# Fitting a minibinder to the bacterial toxin YhaV

The binding site on the toxin YhaV mixes aromatic and aliphatic side chains with charged groups and backbone polar atoms. A binder must cover the oily surface without burying polar groups that have no partner. Here a helical minibinder of 92 residues is mutated against this site. All structures are modeled, so every effect on binding is a prediction rather than a measurement.

Target sequence: MQRHGWTLLFHDCVIEQLRKLHAAVLRAQENDPEGFESNANVKLFRALSQLMLDAVPGDPARDEYRQGNTLGEAHRHWRRAKIGRRFRLFFRYDSKVKVIVYAWVNDEQTLRSAGSKSDPYAVFEKMLGRGSPPDDWNALVQGSKRDWSKLE

Starting binder: NKKKKKKSRKKFLKPMFEQMFGKEAAKKLKKLDPKDRVKVVEKEIDKGGDELEKKLKKMGISKKDAKKLRKSYKGIYKFFGKLYIDKVLLNQ

Predicted structure:
């Protein structure tokens, strides 16, 4: 899918989070249709979709996506988009080929909490240290191999 | 309440589809017979896949790995496109 000339890829690490969130949205529709529009997961999924499919592809180089040294000095090339106070979408891009890779978004087990081991920056830094997602750009791009077509 | 669920689903899924495929694609799909809607989504995805392979070649990624990545890309977009078709357009 191309948006504003950008090709959008989804690393397996973010796909797993999207599956969990989508399932929560479907449960909200079934279990509480009266509260669907105000449900926290529905709001999160809507905001995340807007970021990934419109705002970020509009200009992934925006200063607001820079995280500085929060993931460590070696990881300044990583970007993140904020969703409220508690959620962060991590991504990278390459302007020469116009590719964006969405790598990970935190969940309710990893809410923003500075100094905590469960803080999304702390968790993502450890994920990078384990290589999942990888820090290498070509490896990151190639990590989007999950076959979504087998979803029901 | 079935009508309330359907209206809420449309308000959620239509903007998502428009962001992924564009407003013009959404207008086009609404006017098509149901049997042709999935084919149009697949055609748009294939165009995106052709461009993806060109970009991956420029990055030095092998043809074998580029084809695996294109399959995942197609799967993701097909899932979201079919969700809109099935839950919004077919349930009118």
């Amino acid at each position: 899918m191309q948006r504003h000339g950008w090709t959008l890829l989804f690393h397996d690490c973010v796909i797993e989070q999207l599956r969990k969130l989508h399932a929560a949205v479907l449960r909200a529709q079934e279990n509480d249709p009266e509260g669907f529009e105000s449900n926290a997961n529905v709001k999160l999924f809507r905001a995340l979709s807007q970021l990934m499919l419109d705002a970020v592809p509009g200009d992934p180089a925006r200063d607001e996506y820079r995280q500085g040294n929060t993931l460590g000095e070696a990881h300044r090339h990583w970007r993140r988009a904020k969703i409220g106070r508690r959620f962060r979408l991590f991504f990278r891009y390459d302007s020469k080929v116009k590719v964006i890779v969405y790598a990970w978004v935190n969940d309710e087990q990893t809410l923003r909490s500075a100094g905590s081991k469960s803080d999304p920056y702390a968790v993502f830094e450890k994920m990078l240290g384990r290589g999942s997602p990888p820090d290498d750009w070509n490896a990151l791009v190639q990590g989007s191999k999950r076959d979504w077509s087998k979803l029901e | 309440n079935k009508k309330k669920k359907k209206k809420s689903r449309k308000k959620f899924l239509k903007p998502m589809f428009e962001q992924m495929f564009g407003k013009e694609a959404a207008k086009k799909l609404k006017k098509l017979d149901p049997k042709d809607r999935v084919k149009v989504v697949e055609k748009e995805i294939d165009k995106g896949g052709d461009e993806l392979e060109k970009k991956l070649k420029k990055m030095g990624i092998s043809k074998k790995d580029a084809k695996k990545l294109r399959k995942s890309y197609k799967g993701i977009y097909k899932f979201f496109g079919k969700l809109y078709i099935d839950k919004v357009l077919l349930n009118q």

Every mutation is in the binder. Each mutant is built from and compared with the working design, the best one so far.

## 1. Asn1→Ser, Arg9→Tyr, Phe79→Tyr

Asn1 has no steady partner, Arg9 in helix 1 grazes target Gln29, and Phe79 in helix 4 rests on target Trp148. By the model, the mutant is far more likely to bind, and it becomes the working design.

Ser1 brushes target Glu34, while Tyr9 lies against target Leu26, Gln29 and Phe36. Tyr79 keeps its predecessor's contact, and both packs against and hydrogen-bonds to target His22. The tyrosines plausibly suit these mixed polar and oily patches, though no mutation's share is isolated.

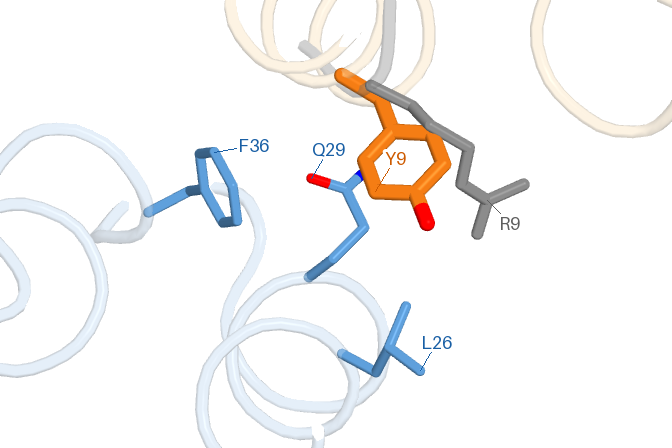
Arg9→Tyr beside target Leu26, Gln29 and Phe36, with the old side chain gray, the new one orange and target residues blue. Here and below, any dashes link polar atoms that lie close in one sampled model; some don't hold up in repeat predictions, and the text doesn't count them.

## 2. Phe12→Leu, Ile61→Val, Phe80→Trp

Phe12 in helix 1 nestles among target Val25, Phe36, Val42 and Phe45. Loop residue Ile61 touches target Val141 and Gln142, and Phe80 in helix 4 meets target His22, Phe45 and Trp148.

The model finds binding much less likely and gives no reliable complex, so the mutant is dropped. Two side chains shrink and one grows, which could leave both gaps and crowding.

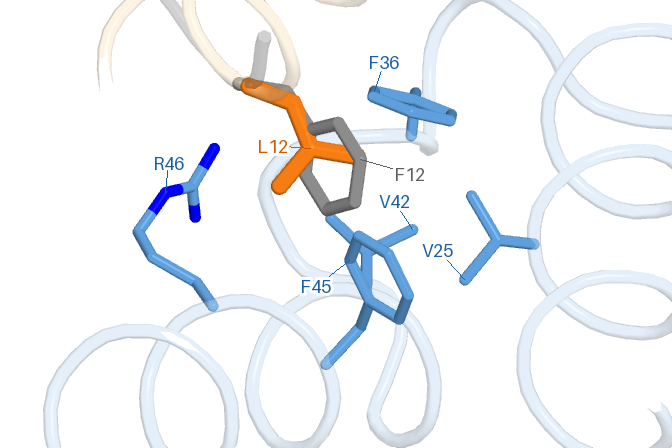
Phe12→Leu among target Val25, Phe36, Val42, Phe45 and Arg46.

## 3. Lys5→Ala

Lys5 in helix 1 touches target Gln29 and Pro33, makes a backbone hydrogen bond with the former, and forms a salt bridge with target Glu30. The modeled likelihood of binding hardly moves, and the working design stands.

Ala5 keeps the packing but neither polar link. Binder Lys2 now pairs with target Glu30, which may compensate.

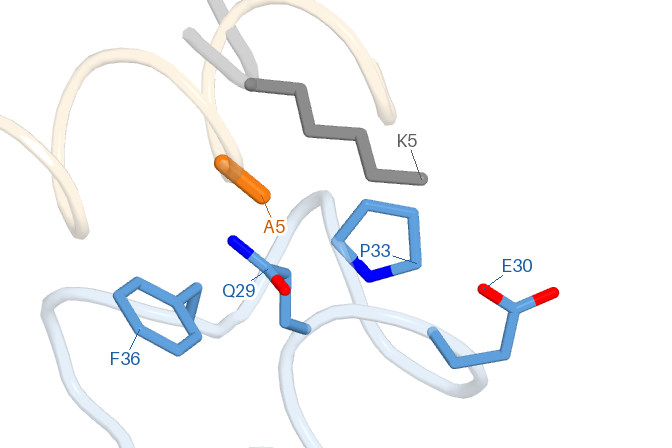
Lys5→Ala near target Gln29, Glu30, Pro33 and Phe36.

## 4. Tyr79→Ser

Tyr79 packs against target His22 and Trp148 and hydrogen-bonds to the histidine. With serine, the binder is less likely to bind, by the model, so tyrosine stays.

Ser79 only skims target Trp148 and Ser149, and neighboring binder Phe80 loses target His22 and Trp148. Although binder Tyr9 picks up a hydrogen bond to the histidine, a hydroxyl without its ring appears too short for this position.

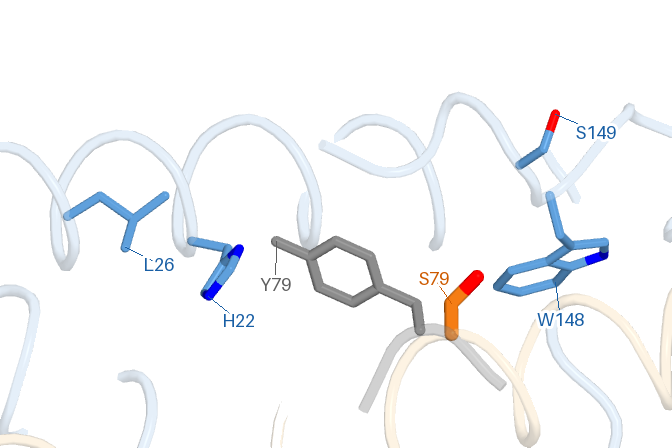
Tyr79→Ser with target His22, Leu26, Trp148 and Ser149.

## 5. Ile61→Thr, Ile76→Asn, Leu83→Val

Ile61 contacts target Val141 and Gln142. In helix 4, Ile76 sits against target Phe10 and Trp148, and Leu83 grazes target His22.

This mutant is far less likely to bind in the model, which cannot place it with confidence, and it is discarded. Burying an amide against aromatic rings could be costly, but the other mutations also remove nonpolar surface.

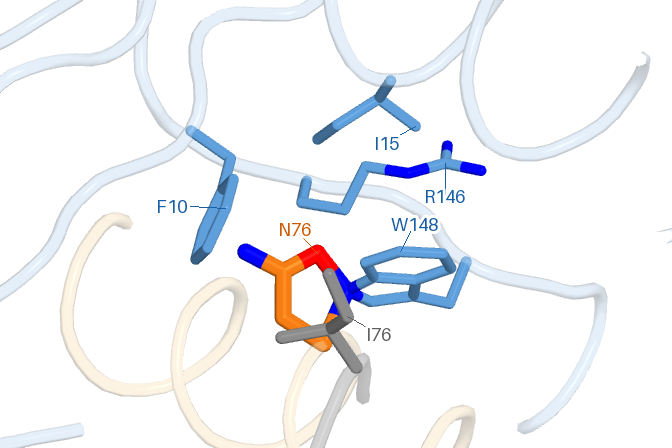
Ile76→Asn near target Phe10, Ile15, Arg146 and Trp148.

## 6. Lys55→Arg, Met59→Arg, Lys68→Gln

Lys55 in helix 3 hydrogen-bonds to target Thr7 and the backbone of target Gly5, Val97 and Lys98. Met59, a turn along, packs on target Val97, Trp137 and Val141. Lys68 in helix 4 lies near the like charge of target Lys145.

Binding becomes much less likely, by the model, with no dependable pose, and nothing is kept. A flat guanidinium may not reproduce the bonds of lysine's compact amino group, and Arg59 would bring charge to an oily patch.

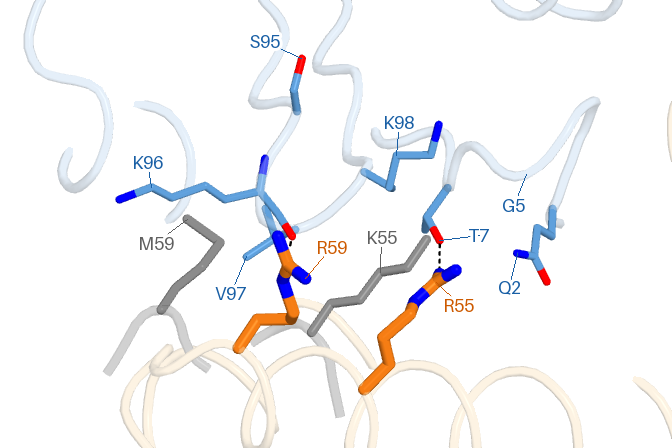
Lys55→Arg and Met59→Arg, with target residues including Gly5, Thr7, Val97 and Lys98.

## 7. Asp65→Glu

Asp65 in helix 4 only just reaches target Gln142 and Lys145. The mutant is about as likely to bind as before, by the model, and is not adopted.

The longer Glu65 forms a salt bridge with target Lys145. Water competes for charged groups, which may explain why the pairing brings no clear gain.

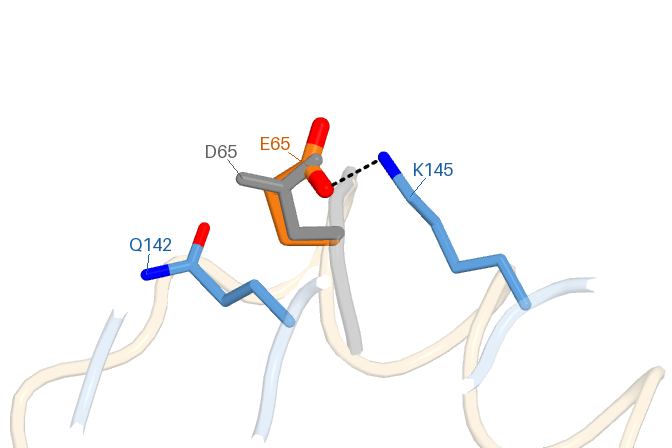
Asp65→Glu beside target Gln142 and Lys145.

## 8. Gln19→Asp, Asp65→Trp, Lys68→Tyr

Gln19 in helix 1 touches target Leu53 and Asp54 and has a backbone hydrogen bond with target Arg3. Asp65 and Lys68 both lie near target Lys145.

The model rates the mutant far less likely to bind and offers no trustworthy arrangement, so the working design holds. Asp19 could repel target Asp54, or the new rings could crowd the interface.

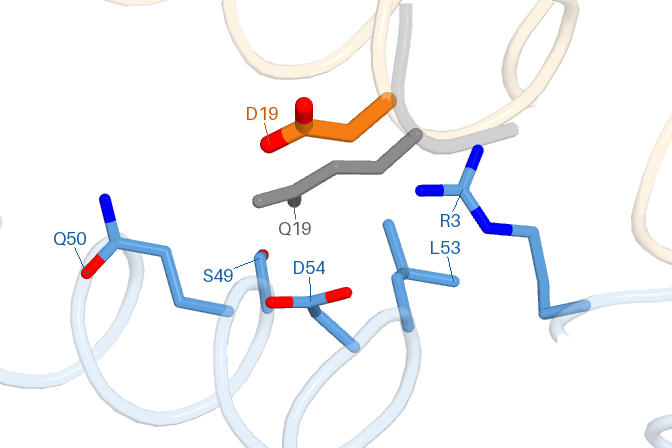
Gln19→Asp near target Arg3, Leu53 and Asp54.

## 9. Lys55→Tyr, Ile76→Met, Tyr77→Phe

Lys55 bonds to target Thr7 and nearby backbone, Ile76 meets target Phe10 and Trp148, and Tyr77 in helix 4 touches target Met1. Together the mutations make binding far less likely in the model, and they are set aside.

No credible complex emerges. Tyrosine cannot donate several hydrogen bonds as lysine does, making position 55 one suspect among the three.

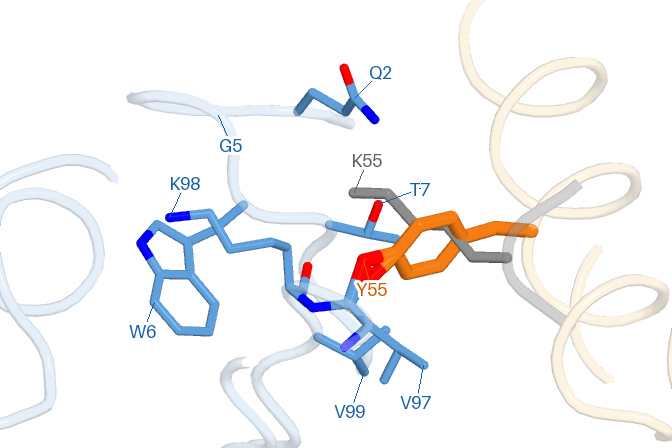
Lys55→Tyr with target Gly5, Thr7, Val97, Lys98 and Val99.

## 10. Lys5→Ala, Tyr9→Ile, Ile76→Phe

Lys5 contacts target Gln29, Glu30 and Pro33, Tyr9 covers target Leu26, Gln29 and Phe36, and Ile76 abuts target Phe10 and Trp148. By the model, this combination is much less likely to bind, and it goes no further.

Its placement is uncertain. Since Lys5→Ala alone changes little, the lost ring at position 9 or the added bulk at 76 is the likelier cause.

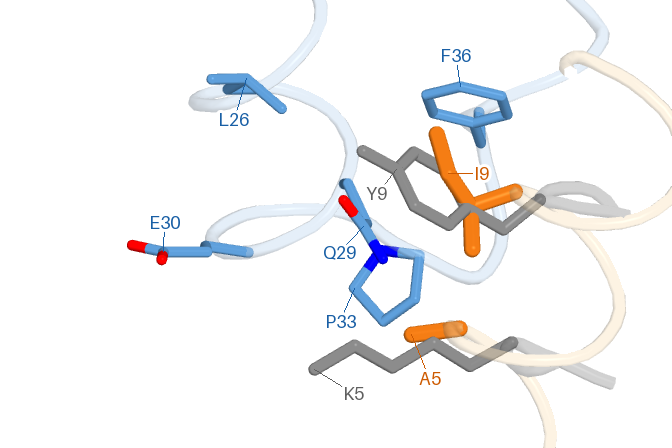
Tyr9→Ile and Lys5→Ala near target Leu26, Gln29, Glu30, Pro33 and Phe36.

## 11. Tyr79→Trp

Tyr79 lies against target His22 and Trp148, hydrogen-bonded to the histidine. Tryptophan leaves the binder less likely to bind, according to the model, and tyrosine remains.

Trp79 touches both residues and extends to target Leu151 and Glu152, but lacks the hydrogen bond. As with serine, binder Phe80 loses target His22 and Trp148. Tyrosine seems to combine the reach to bond with a size that accommodates its neighbor.

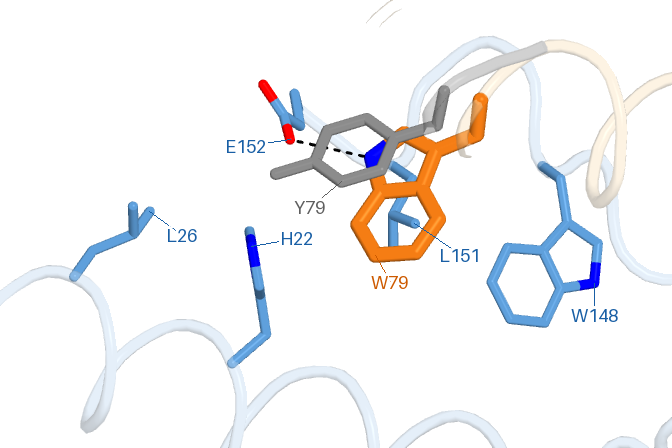
Tyr79→Trp with target His22, Trp148, Leu151 and Glu152.

## 12. Phe12→Tyr, Gly75→Ser, Tyr77→Leu

Phe12 occupies the cluster of target Val25, Phe36, Val42 and Phe45. Gly75 in helix 4 brushes target Asp147, and Tyr77 contacts target Met1.

The modeled chance of binding falls sharply, leaving no convincing pose, and the mutant is rejected. The nonpolar cluster may offer a hydroxyl neither room nor a partner, though the other mutations could be responsible.

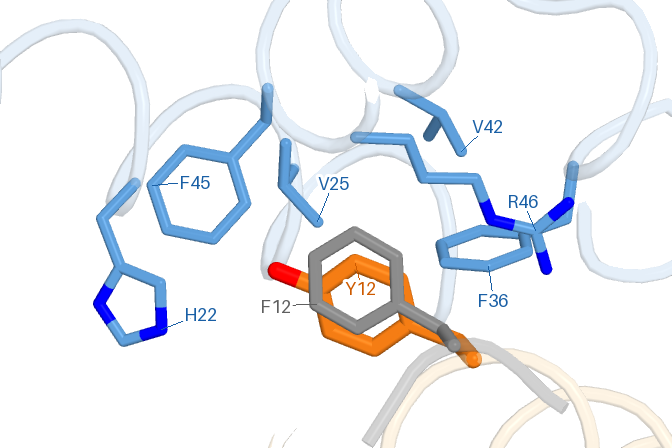
Phe12→Tyr among target Val25, Phe36, Val42 and Phe45.

## 13. Tyr9→Asn, Gly48→Trp, Glu51→Phe

Tyr9 spans target Leu26, Gln29 and Phe36. In helix 3, Gly48 and Glu51 lightly touch target Met1 and Gln2, respectively.

The mutant is far less likely to bind, by the model, and is abandoned. With no reliable structure, lost packing at position 9 cannot be distinguished from crowding by the two new rings.

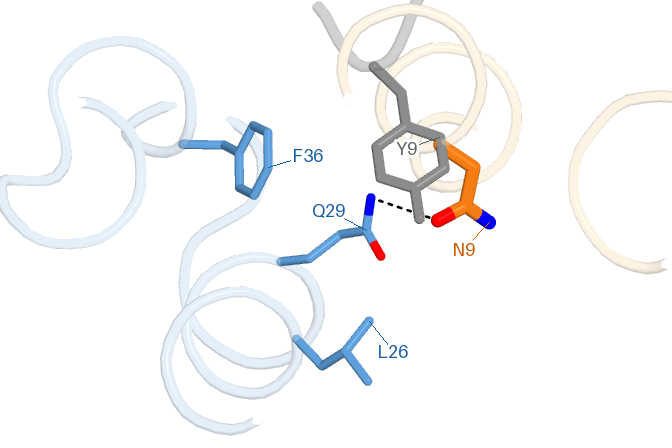
Tyr9→Asn beside target Leu26, Gln29 and Phe36.

## 14. Lys68→Arg

Lys68 sits close to target Lys145, positive charge beside positive charge. The model makes the arginine mutant much less likely to bind and finds no secure pose, so lysine stays.

Charge is conserved, and the contacts do not explain so large an effect. The result also cautions against blaming only the other positions in mutants 6 and 8, which both replace Lys68.

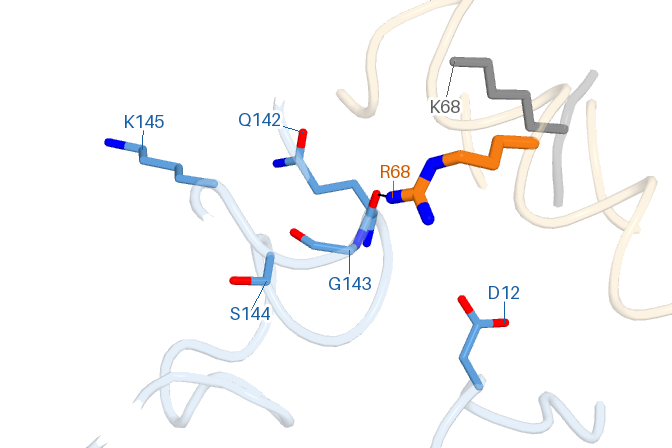
Lys68→Arg near target Gln142, Ser144 and Lys145.

## 15. Leu13→Tyr

Leu13 in helix 1 makes no steady contact with the target. The mutant is more likely to bind, by the model, and takes over as the working design.

Tyr13 hydrogen-bonds to target His22 and Gln29 and packs against the glutamine. Its long ring apparently carries a hydroxyl to partners that leucine cannot use. This seems to outweigh losses elsewhere, including binder Tyr9's contact with target Leu26.

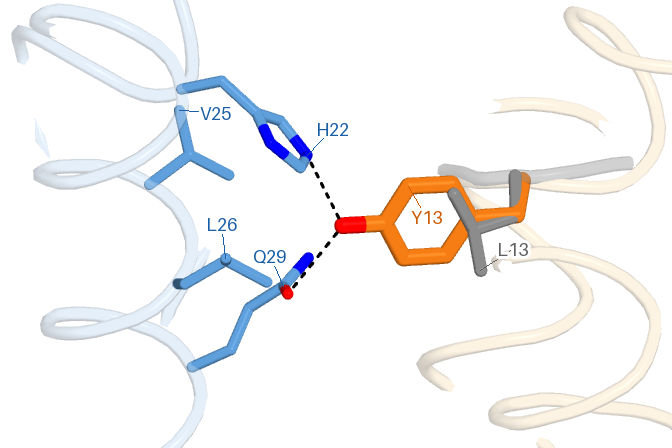
Leu13→Tyr with target His22, Val25, Leu26 and Gln29.

## 16. Glu51→Leu, Leu56→Gln, Phe80→Met

In helix 3, Glu51 rests on target Gln2 and Leu56 grazes target Val141. Phe80 packs among target His22, Phe45 and Trp148. Binding is far less likely for this mutant in the model, and the working design is unchanged.

Leu51 still touches target Gln2, but neither Gln56 nor Met80 holds a steady contact. Losing the phenyl ring from an aromatic cluster is a plausible cause, although it is not tested alone.

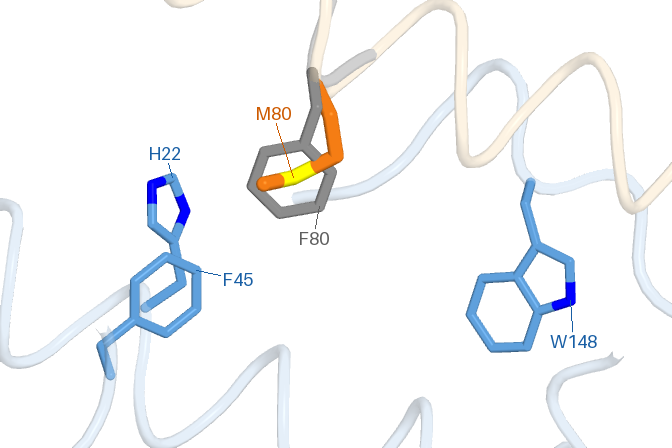
Phe80→Met beside target His22, Phe45 and Trp148.

## 17. Lys5→Ala, Leu69→Ile, Tyr73→Trp

Lys5 now touches only target Pro33. In helix 4, Leu69 contacts target Val141, Gln142, Ser144 and Lys145, while Tyr73 hydrogen-bonds to the backbone of target Met1. The model judges the mutant more likely to bind, and all three mutations enter the working design.

Ala5 keeps the proline contact. Ile69 packs on target Leu9 and Val141, and Trp73 trades the hydrogen bond for packing on target Met1 and Leu9. Because Lys5→Ala is neutral in an earlier background, better nonpolar coverage around target Leu9 is the likelier explanation.

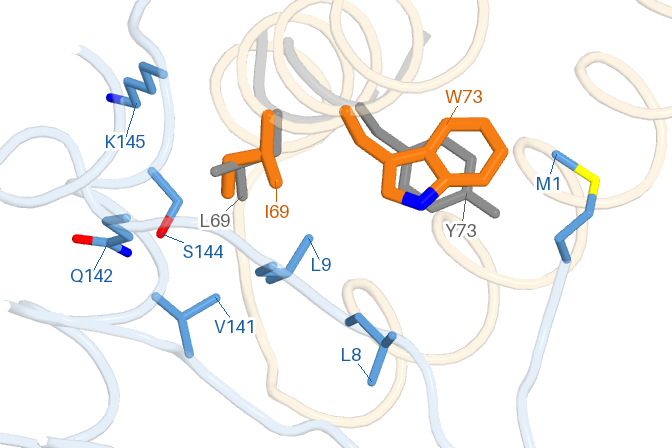
Leu69→Ile and Tyr73→Trp, with target residues including Met1, Leu9 and Val141.

## 18. Ser1→Thr, Tyr13→His, Met16→Phe

Ser1 has a backbone hydrogen bond with target Glu34, and Tyr13 bonds to target His22 and Gln29. Met16 in helix 1 lies on target Phe45 and Leu53. By the model, the mutant is less likely to bind, so it is not retained.

Thr1 preserves its bond, and Phe16 adds target Ser49 to methionine's contacts. The shorter His13 merely brushes target His22. Its lost hydrogen bonds may explain the decline, though binder Lys4 and Ser8 also lose contacts.

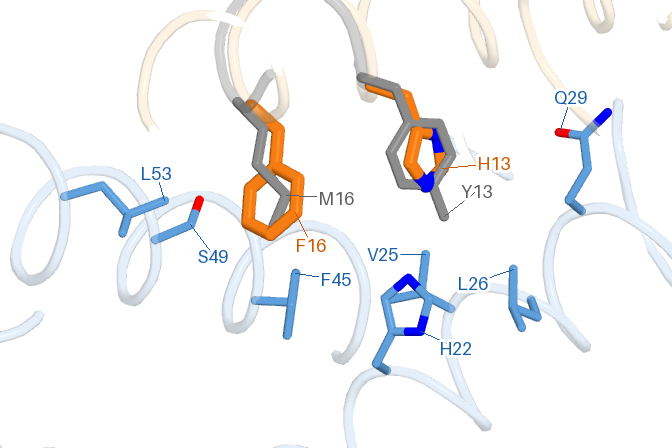
Met16→Phe and Tyr13→His near target His22, Gln29, Phe45, Ser49 and Leu53.

## The resulting design

The best design is mutant 17, which carries Asn1→Ser, Lys5→Ala, Arg9→Tyr, Leu13→Tyr, Leu69→Ile, Tyr73→Trp and Phe79→Tyr. By the model, it is far more likely to bind than the starting binder, and its interface is predicted with confidence.

Final binder: SKKKAKKSYKKFYKPMFEQMFGKEAAKKLKKLDPKDRVKVVEKEIDKGGDELEKKLKKMGISKKDAKKIRKSWKGIYKYFGKLYIDKVLLNQ

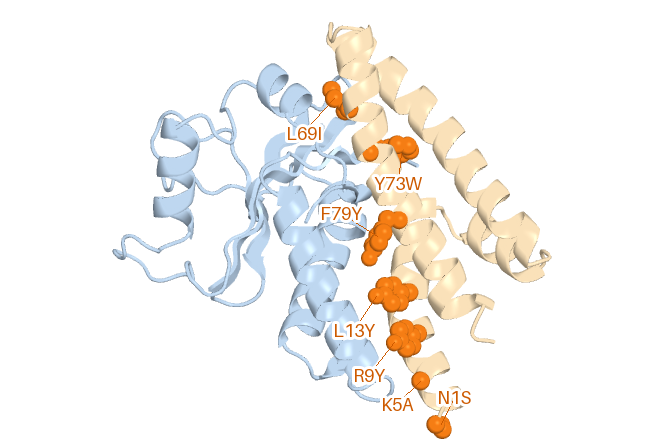
The final complex, with the target pale blue, the binder pale orange and side chains that differ from the start as orange spheres.

## What YhaV asks of a binder

The predictions favor tyrosine at binder positions 13 and 79, where a ring delivers a hydroxyl to target His22. Single mutations support both choices. Tyr9 adds coverage around target Gln29.

The modeled nonpolar interface rests on binder Phe12 in the cluster around target Val25 and Phe45, Ile76 and Phe80 against target Trp148, Met59 against target Trp137, and Ile69 and Trp73 over target Leu9. Binder Lys55 supplies an amino group to target Thr7 and the surrounding backbone. Evidence for these positions comes from contacts and combined mutations, so their individual importance is less certain.

The predictions discourage serine or tryptophan at position 79 and arginine at 68. More tentatively, they argue against resizing the packed hydrophobic residues or making them polar, while salt bridges from positions 5 and 65 appear to add little.